# Minibinder mutations at the surface of a cyclophilin TM1367-like domain

The target is the cyclophilin TM1367-like domain-containing protein from Candidatus Verstraetearchaeota.

Target sequence: MPSSKESEIPILIEFESAKAEGVLSRILSPRTVESIVGALPFTSRTFLWKEEIYFETPVSAGPEKPRSTVTPGTLAYWPPSRAFCVFFGDSQPYSPVNVVGKLVSPLEAVRRVKRGEWVTVRMKC

Starting binder: SEEEIRRVAAEILRLLEQLQAEAESSPSPESARWIRALIEAMKPNLAEILASDDSPEDKIVLLEFLARFLSRYLAYVRANQ

The predicted pose of the binder on its target:
């Protein structure tokens, strides 16, 4: 079956101060990733907490294979506030998250992002 | 306007108070800790928006995003208690 070509979806996460590349993975959270892909592109405003960037999404999804621990570079969806999360350091989620992918860009690329920047997430094509 | 900023900031504070009450009534010590951690994370966000040199219009946009974020979280907490 040809679905393996669609299991990883390259995306761009474009902040005002930085551009980052990532990959969404349907294997990690297939229903959540499907919903995110169907909502691309979207724009939002960033919030920061420790070494995590959060921004609201138009996606409504419940918990899916939720993980309480993540590694630097993890992309995740946090159901309580419908948030897309970019983990770029040692911080851990407040409560379990749906892991949806990984950053491809170096973590340094997102460290300069400031609170309140506009962000656009879109497919990389 | 400054009046709109104060109104939305007051709504955010009311949402944080309601989240605090949910933490105090939570049957799960873990859930209570998660809620309290989020409250403590959001207070600096509110303070930084208010103290920033952003235009009043931009402040209102950011405050409304924060209020919506907290309102959704509160609804989630209530539905899953």
């Amino acid at each position: 079956m040809p679905s393996s070509k669609e299991s990883e979806i390259p995306i761009l996460i474009e902040f005002e101060s930085a551009k980052a590349e990532g990959v969404l993975s349907r294997i990690l959270s297939p229903r959540t990733v499907e919903s995110i892909v169907g909502a691309l592109p979207f724009t939002s405003r960033t919030f920061l907490w420790k070494e995590e960037i959060y921004f609201e999404t138009p996606v409504s999804a419940g918990p899916e294979k939720p993980r309480s621990t993540v590694t630097p570079g993890t992309l995740a969806y946090w159901p309580p506030s419908r948030a897309f999360c970019v983990f770029f350091g040692d911080s851990q989620p407040y409560s379990p998250v749906n892991v949806v992918g990984k950053l491809v860009s170096p973590l340094e690329a997102v460290r300069r992002v400031k609170r309140g920047e506009w962000v656009t997430v879109r497919m990389k094509c | 306007s400054e009046e709109e900023i104060r109104r939305v900031a007051a709504e955010i504070l009311r949402l944080l108070e309601q989240l605090q009450a949910e933490a105090e009534s939570s049957p799960s010590p873990e859930s209570a800790r998660w809620i309290r951690a989020l409250i403590e994370a959001m207070k600096p966000n509110l303070a930084e928006i208010l103290a920033s040199d952003d235009s009043p219009e931009d402040k209102i946009v950011l405050l409304e995003f924060l209020a919506r974020f907290l309102s959704r979280y509160l609804a989630y907490v209530r539905a899953n208690q």

However plausible they look, the structures and binding effects below are all computed, not measured.

## Around target R45, E56, W78 and R115

Trial 1 makes L62→Q and R72→N in binder helix 3. L62 rests against target R45, while R72 forms a salt bridge with target E56 near the like-charged R82. The predicted affinity conferred by the pair trails that of the starting design, which stays the baseline. The variant cannot be placed reliably on the target, so there are no contacts to explain the loss.

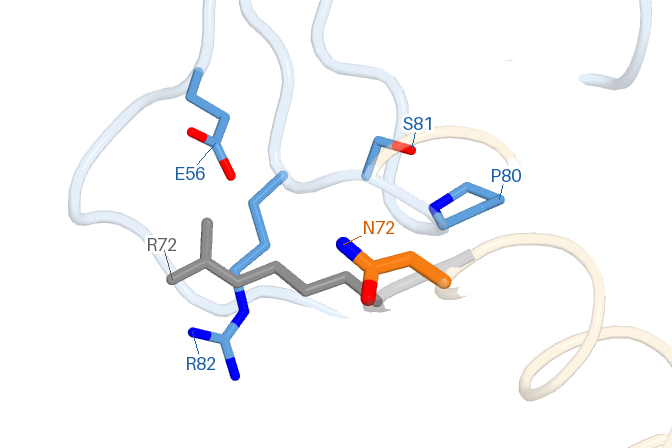
R72→N near target E56, S81 and R82, with the old side chain gray, the new one orange and target residues blue. These views use one predicted model apiece and draw its polar contacts as dashes; the discussion ignores those that don't recur across predictions.

Trial 2 makes L38→V and P44→V in binder helix 2. L38 touches target W78, and P44 has no consistent partner. The substitutions enhance predicted affinity, and both enter the baseline. V38 meets target W78 and Y94, binder V44 and E40 reach target W49, and binder N45 hydrogen-bonds to target Y54. Better aromatic coverage could be responsible, as could removing a proline from a helix, but the two mutations are not separated.

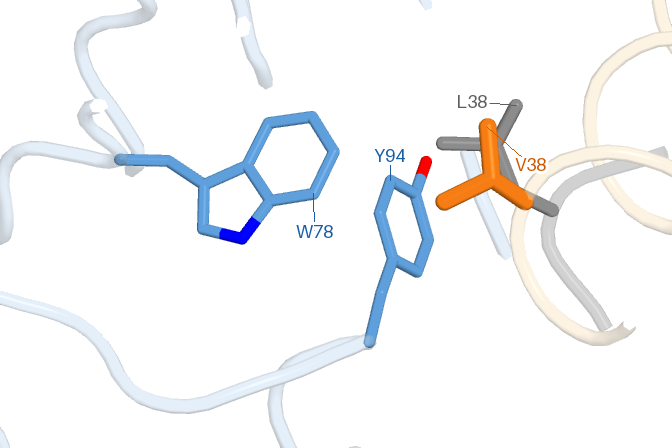
L38→V beside target W78 and Y94.

Trial 3 makes L62→P, replacing a leucine that lies against target R45 and G116. Once it is introduced, the modelled interaction weakens sharply, and the leucine stays. Proline only grazes R45, and the binder's V44 and N45 lose their links to target W49 and Y54. Proline also lacks a backbone amide hydrogen, so it probably disturbs helix 3.

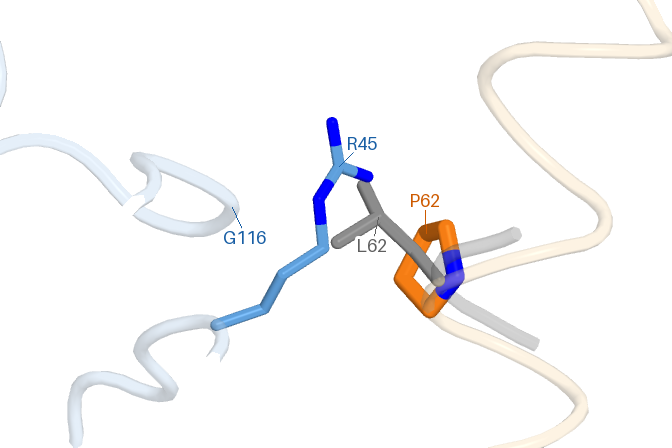
L62→P beside target R45 and G116.

Trial 4 makes E48→L in helix 2, where the glutamate forms a salt bridge with target R115. The predicted affinity roughly equals that of the baseline, which keeps E48. Leucine gives up the bridge and hardly reaches R115, suggesting that this charge pair contributes little on balance.

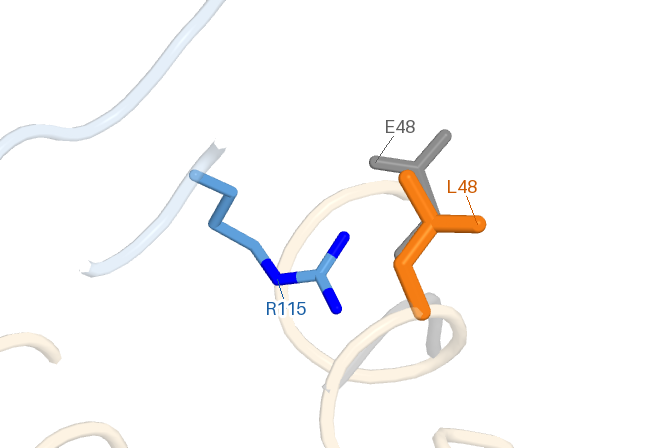
E48→L beside target R115.

## Helix 3 at target E56 and the P80 loop

Trial 5 makes R72→Y and Y73→V. R72 pairs with target E56 close to R82, and Y73 leans on target W78 and P80. The substitutions greatly enhance predicted affinity, and both are carried forward. Y72 lies along target E56, S81 and R82. V73 keeps the old contacts, adds target S81 and makes a backbone-to-backbone hydrogen bond with P80, while binder W34 gains contact with target W78, P80 and Y94. A smaller residue at 73 may let the helix approach the loop, and a neutral one at 72 may relieve repulsion, but the gain belongs to the pair.

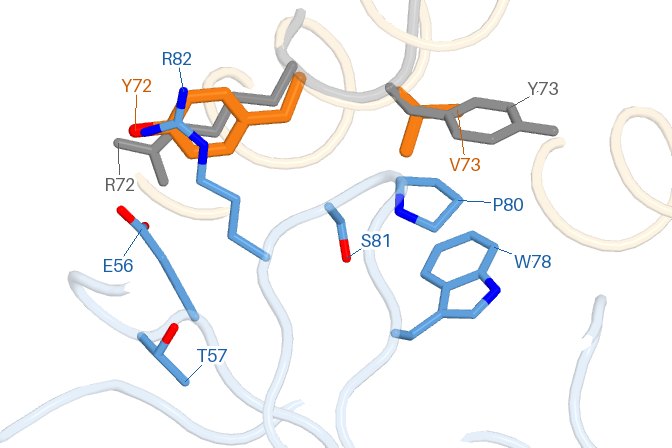
R72→Y and Y73→V among target E56, W78, P80, S81 and R82.

Trial 6 makes R68→K at the binder's remaining salt bridge to target E56. Once lysine is introduced, the predicted interaction weakens, so R68 stays. Lysine preserves the bridge, and binder Y72 even gains a hydrogen bond to E56, so the contacts do not explain the loss. Arginine's broad, flat guanidinium group may simply fit better.

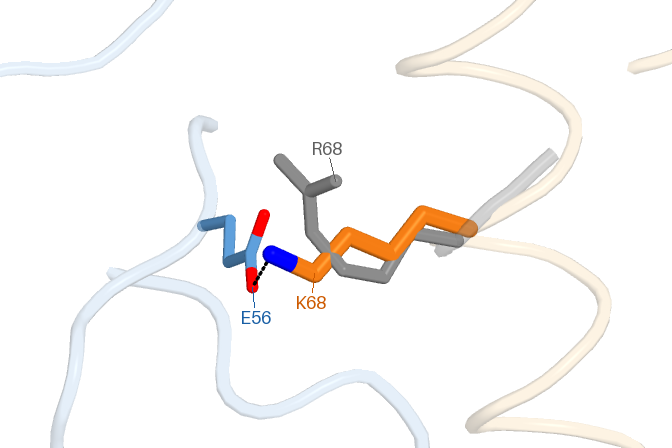
R68→K beside target E56.

Trial 7 makes F69→M, replacing a ring that touches target Y54, W78 and S81. The computed affinity conferred by methionine exceeds that of the baseline, and M69 is adopted. It leaves W78 but keeps Y54 and S81 and adds target F47, F55 and E56. Binder N45 and Y72 gain hydrogen bonds to target Y54 and E56, respectively. A flexible, unbranched side chain probably follows these strands more closely than a rigid ring can.

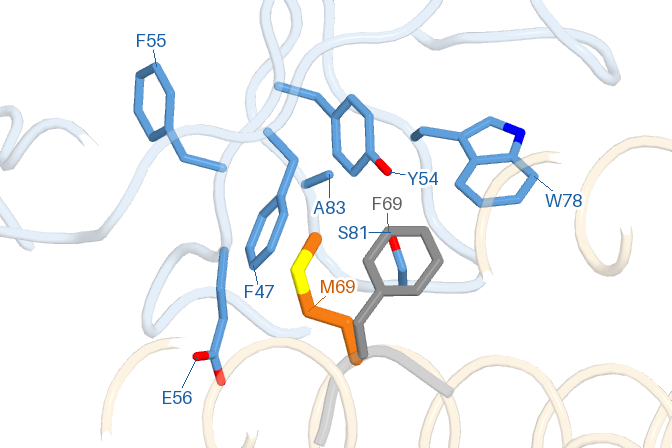
F69→M among target F47, Y54, F55, E56, W78 and S81.

Trial 8 makes M69→F and Y72→R, restoring two starting residues. M69 lies across the target strands, and Y72 hydrogen-bonds to target E56. The substitutions greatly reduce predicted affinity, and neither is kept. F69 returns to target Y54, W78 and S81, and R72 regains the E56 salt bridge beside the target's positive R82. This agrees with the preference for methionine in trial 7, but leaves arginine's share uncertain.

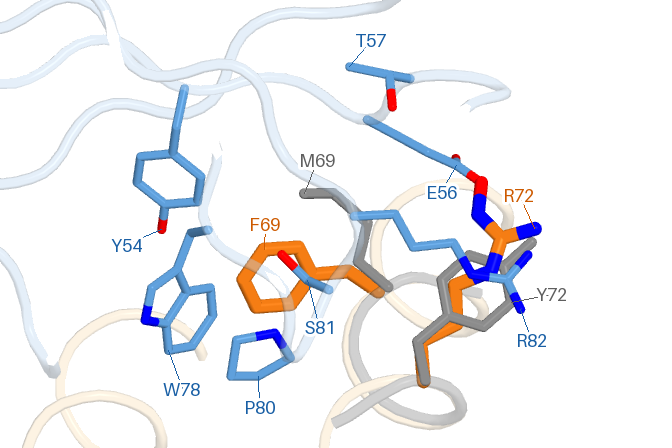
M69→F and Y72→R among target Y54, E56, W78, S81 and R82.

Trial 9 makes Y76→W late in helix 3, where tyrosine covers target P79 and P80. Once tryptophan is introduced, the modelled interaction persists at about the same strength, and Y76 stays. The larger ring also reaches target P63, but either aromatic seems adequate against these prolines.

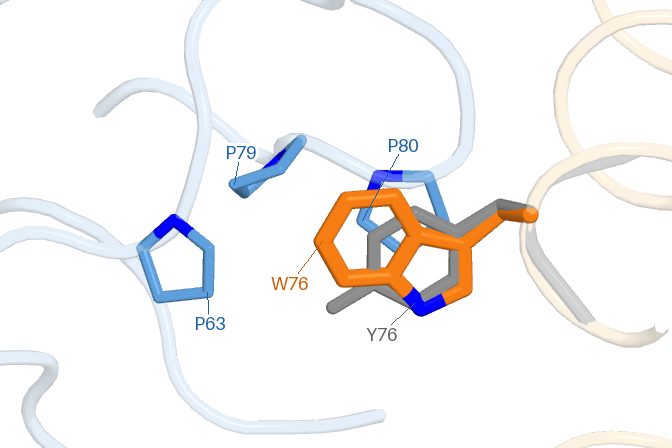
Y76→W beside target P63, P79 and P80.

Trial 10 combines Y72→R with Y76→W. Y72 touches target E56, S81 and R82, and Y76 touches target P79 and P80. The predicted affinity conferred by the pair about equals that of the baseline, which is unchanged. R72 trades the hydrogen bond to E56 for a salt bridge, and W76 again reaches target P63. Since Y76→W alone is neutral, arginine appears tolerable at 72 despite the nearby target R82. That hints that positions 73 and 69 matter more in trials 5 and 8, although effects need not add up.

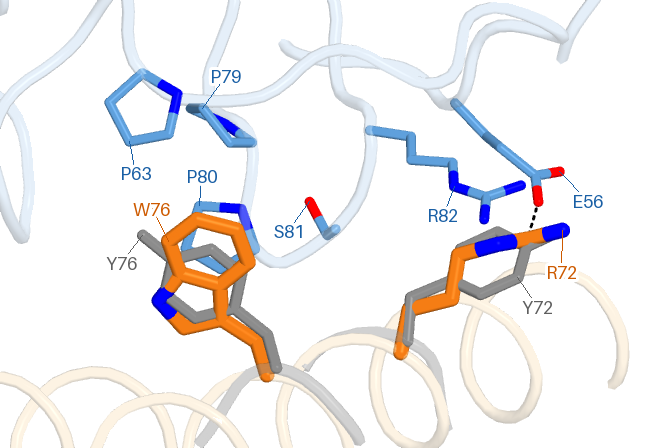
Y72→R and Y76→W among target E56, P63, P79, P80 and R82.

## Helix 2 along target W49, Y94 and R115

Trial 11 makes V38→D and M42→F. V38 sits against target W78 and Y94, and M42 against target Y54. The substitutions strongly reduce predicted affinity and are dropped. The binder shifts: D38 forms a salt bridge with target K50 and a hydrogen bond with Y94, F42 meets target W49, and binder W34 loses target W78, P80 and Y94. Charge in an aromatic patch, extra bulk at 42 or both could drive the move, and the new polar contacts apparently cannot compensate.

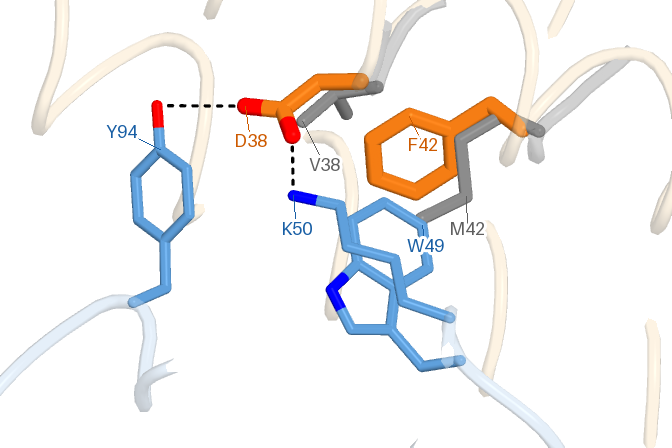
V38→D and M42→F near target W49, K50 and Y94, with the old binder superposed on the new pose.

Trial 12 makes V38→W, again facing target W78 and Y94, and D58→N in helix 3, where aspartate only brushes target R45. Once both are introduced, the predicted interaction is essentially unaltered, and the baseline stands. W38 keeps valine's partners, and N58 hydrogen-bonds to R45. Position 38 seems to have room for a large hydrophobic residue, unless the mutations offset each other.

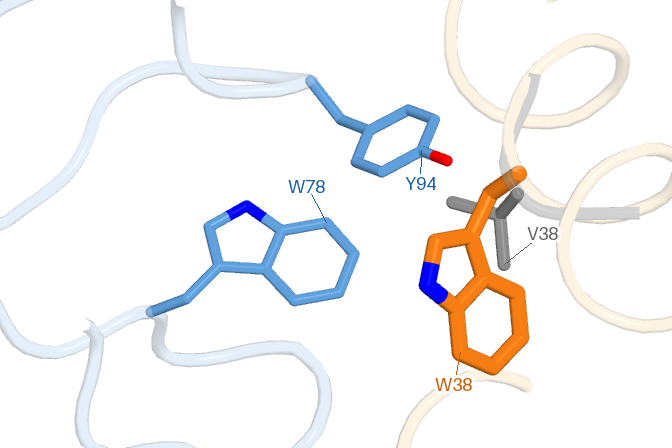
V38→W beside target W78 and Y94.

Trial 13 makes I49→D, replacing an isoleucine that rests on target R115. The expected affinity conferred by aspartate trails that of the baseline, so I49 stays. D49 forms a salt bridge with R115, while binder N45 loses its hydrogen bond to target Y54. Binder E48 and D54 already pair with that arginine, so another acid probably offers too little to repay desolvation and the lost nonpolar contact.

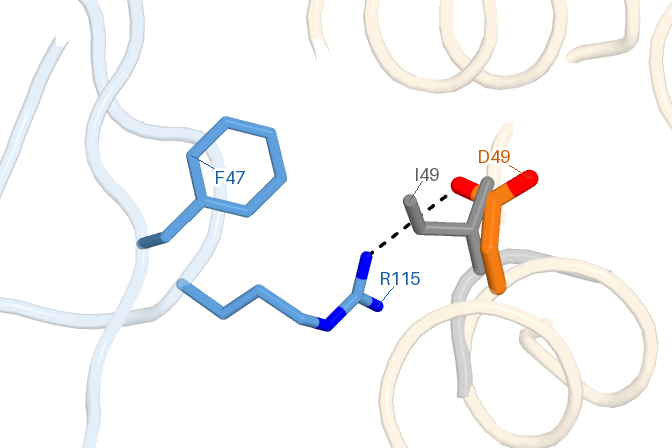
I49→D near target F47 and R115.

Trial 14 makes A41→I in helix 2 and V61→W in helix 3. A41 touches target W49, and V61 touches target R45 and W118. The substitutions sharply reduce computed affinity, and neither is retained. I41 adds target Y94 as binder V38 loses it, while W61 leaves W118 and scarcely meets R45. One or both positions probably lack room for the larger side chain.

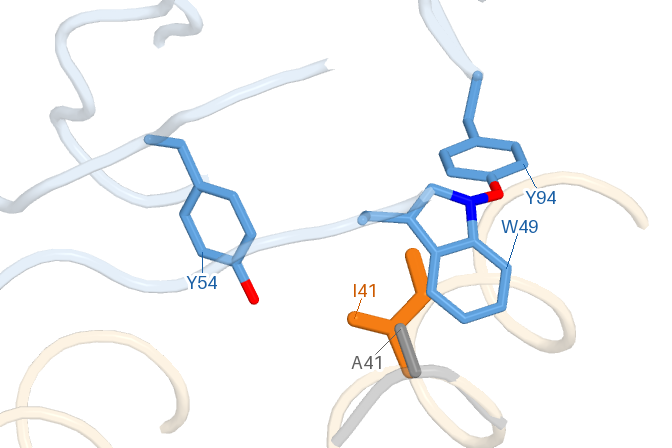
A41→I among target W49, Y54 and Y94.

## Helix 3 across the target strands

Trial 15 makes D58→W and M69→N. D58 has only marginal contact with target R45, whereas M69 reaches target F47, Y54, F55, E56 and S81. Once the pair is introduced, the modelled interaction weakens greatly, and the baseline is kept. W58 lies against R45, but binder L62 loses that contact, and N69 merely skims Y54 and S81. A short polar residue in a largely aromatic site is a likely cause, though W58 may contribute.

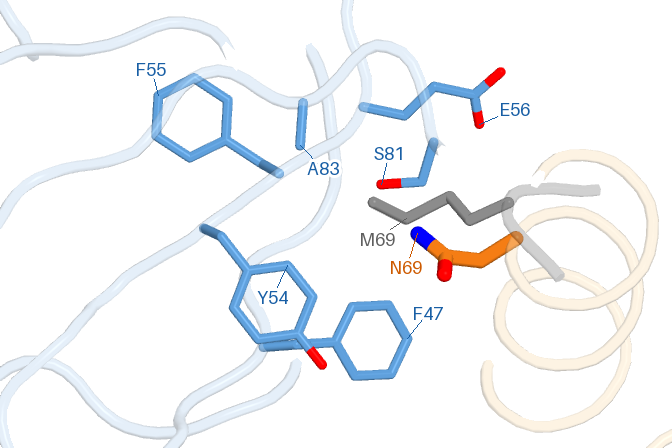
M69→N among target F47, Y54, F55, E56 and S81.

Trial 16 makes L62→W and M69→L. L62 touches target R45 and G116, and M69 occupies the site around target Y54. The predicted affinity conferred by the pair trails that of the baseline, so both are dropped. W62 spreads onto target F47 and R115, but L69 retains only target F47 and S81. Branched leucine may lack methionine's reach, although the tryptophan's effect is not isolated.

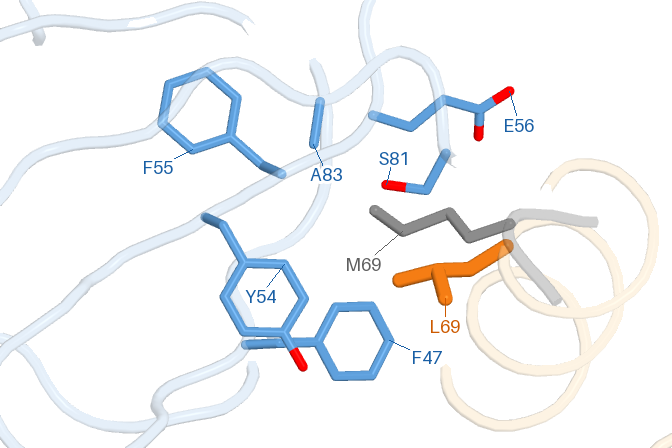
M69→L among target F47, Y54, F55, E56 and S81.

Trial 17 makes V73→M, where valine touches target W78, P80 and S81 and shares a backbone hydrogen bond with P80. The substitution is about neutral for predicted affinity, and V73 stays. Methionine preserves all those contacts, so the loop seems to accept either nonaromatic hydrophobic residue.

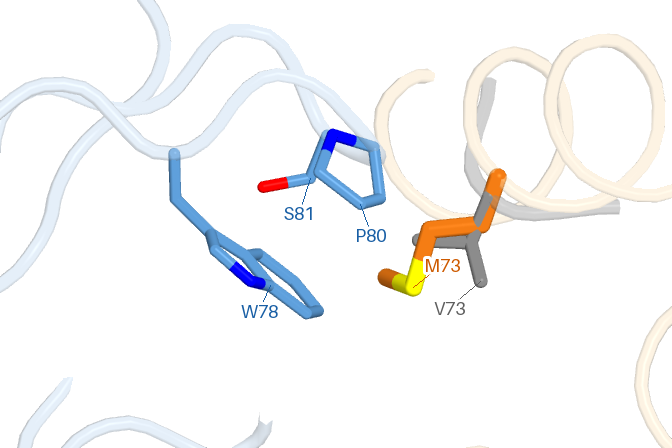
V73→M beside target W78, P80 and S81.

## The interface as a whole

The best design carries L38→V, P44→V, F69→M, R72→Y and Y73→V, and is predicted to bind far better than the start.

Its sequence: SEEEIRRVAAEILRLLEQLQAEAESSPSPESARWIRAVIEAMKVNLAEILASDDSPEDKIVLLEFLARMLSYVLAYVRANQ

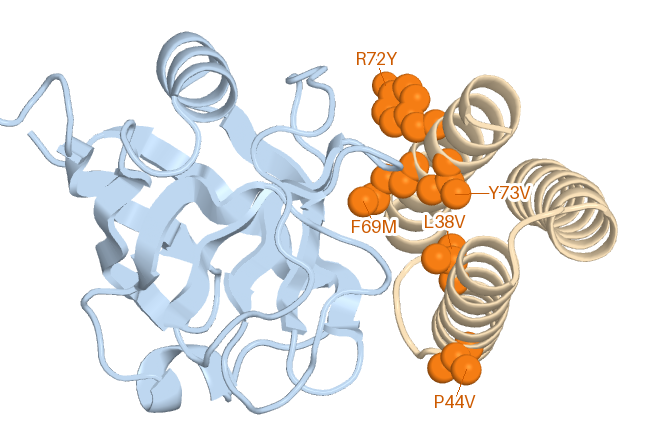
The final complex, with the target pale blue, the binder pale orange and side chains that differ from the start as orange spheres.

The predictions favor two binder helices laying well-fitted nonpolar side chains over the target's aromatic residues. The clearest preference is methionine at binder position 69, against target F47, Y54 and F55. It outperforms phenylalanine directly, and the double mutants containing leucine or asparagine also fall behind. Next to it, arginine is favored over lysine at 68, opposite target E56. Along the target's P80 loop, the models accept valine or methionine at 73, tyrosine or tryptophan at 76, and tyrosine at 72, where arginine also serves alongside W76.

Elsewhere, the favored binder holds W34 and a hydrophobic residue at 38 against target W78 and Y94, A41 against target W49, I49 against target R115, and V61, L62 and F65 around target R45. The predictions argue against proline at 62 and aspartate at 49, and against the combinations of D38 with F42 and I41 with W61. They give little reason to trade a nonpolar contact for another salt bridge on this surface.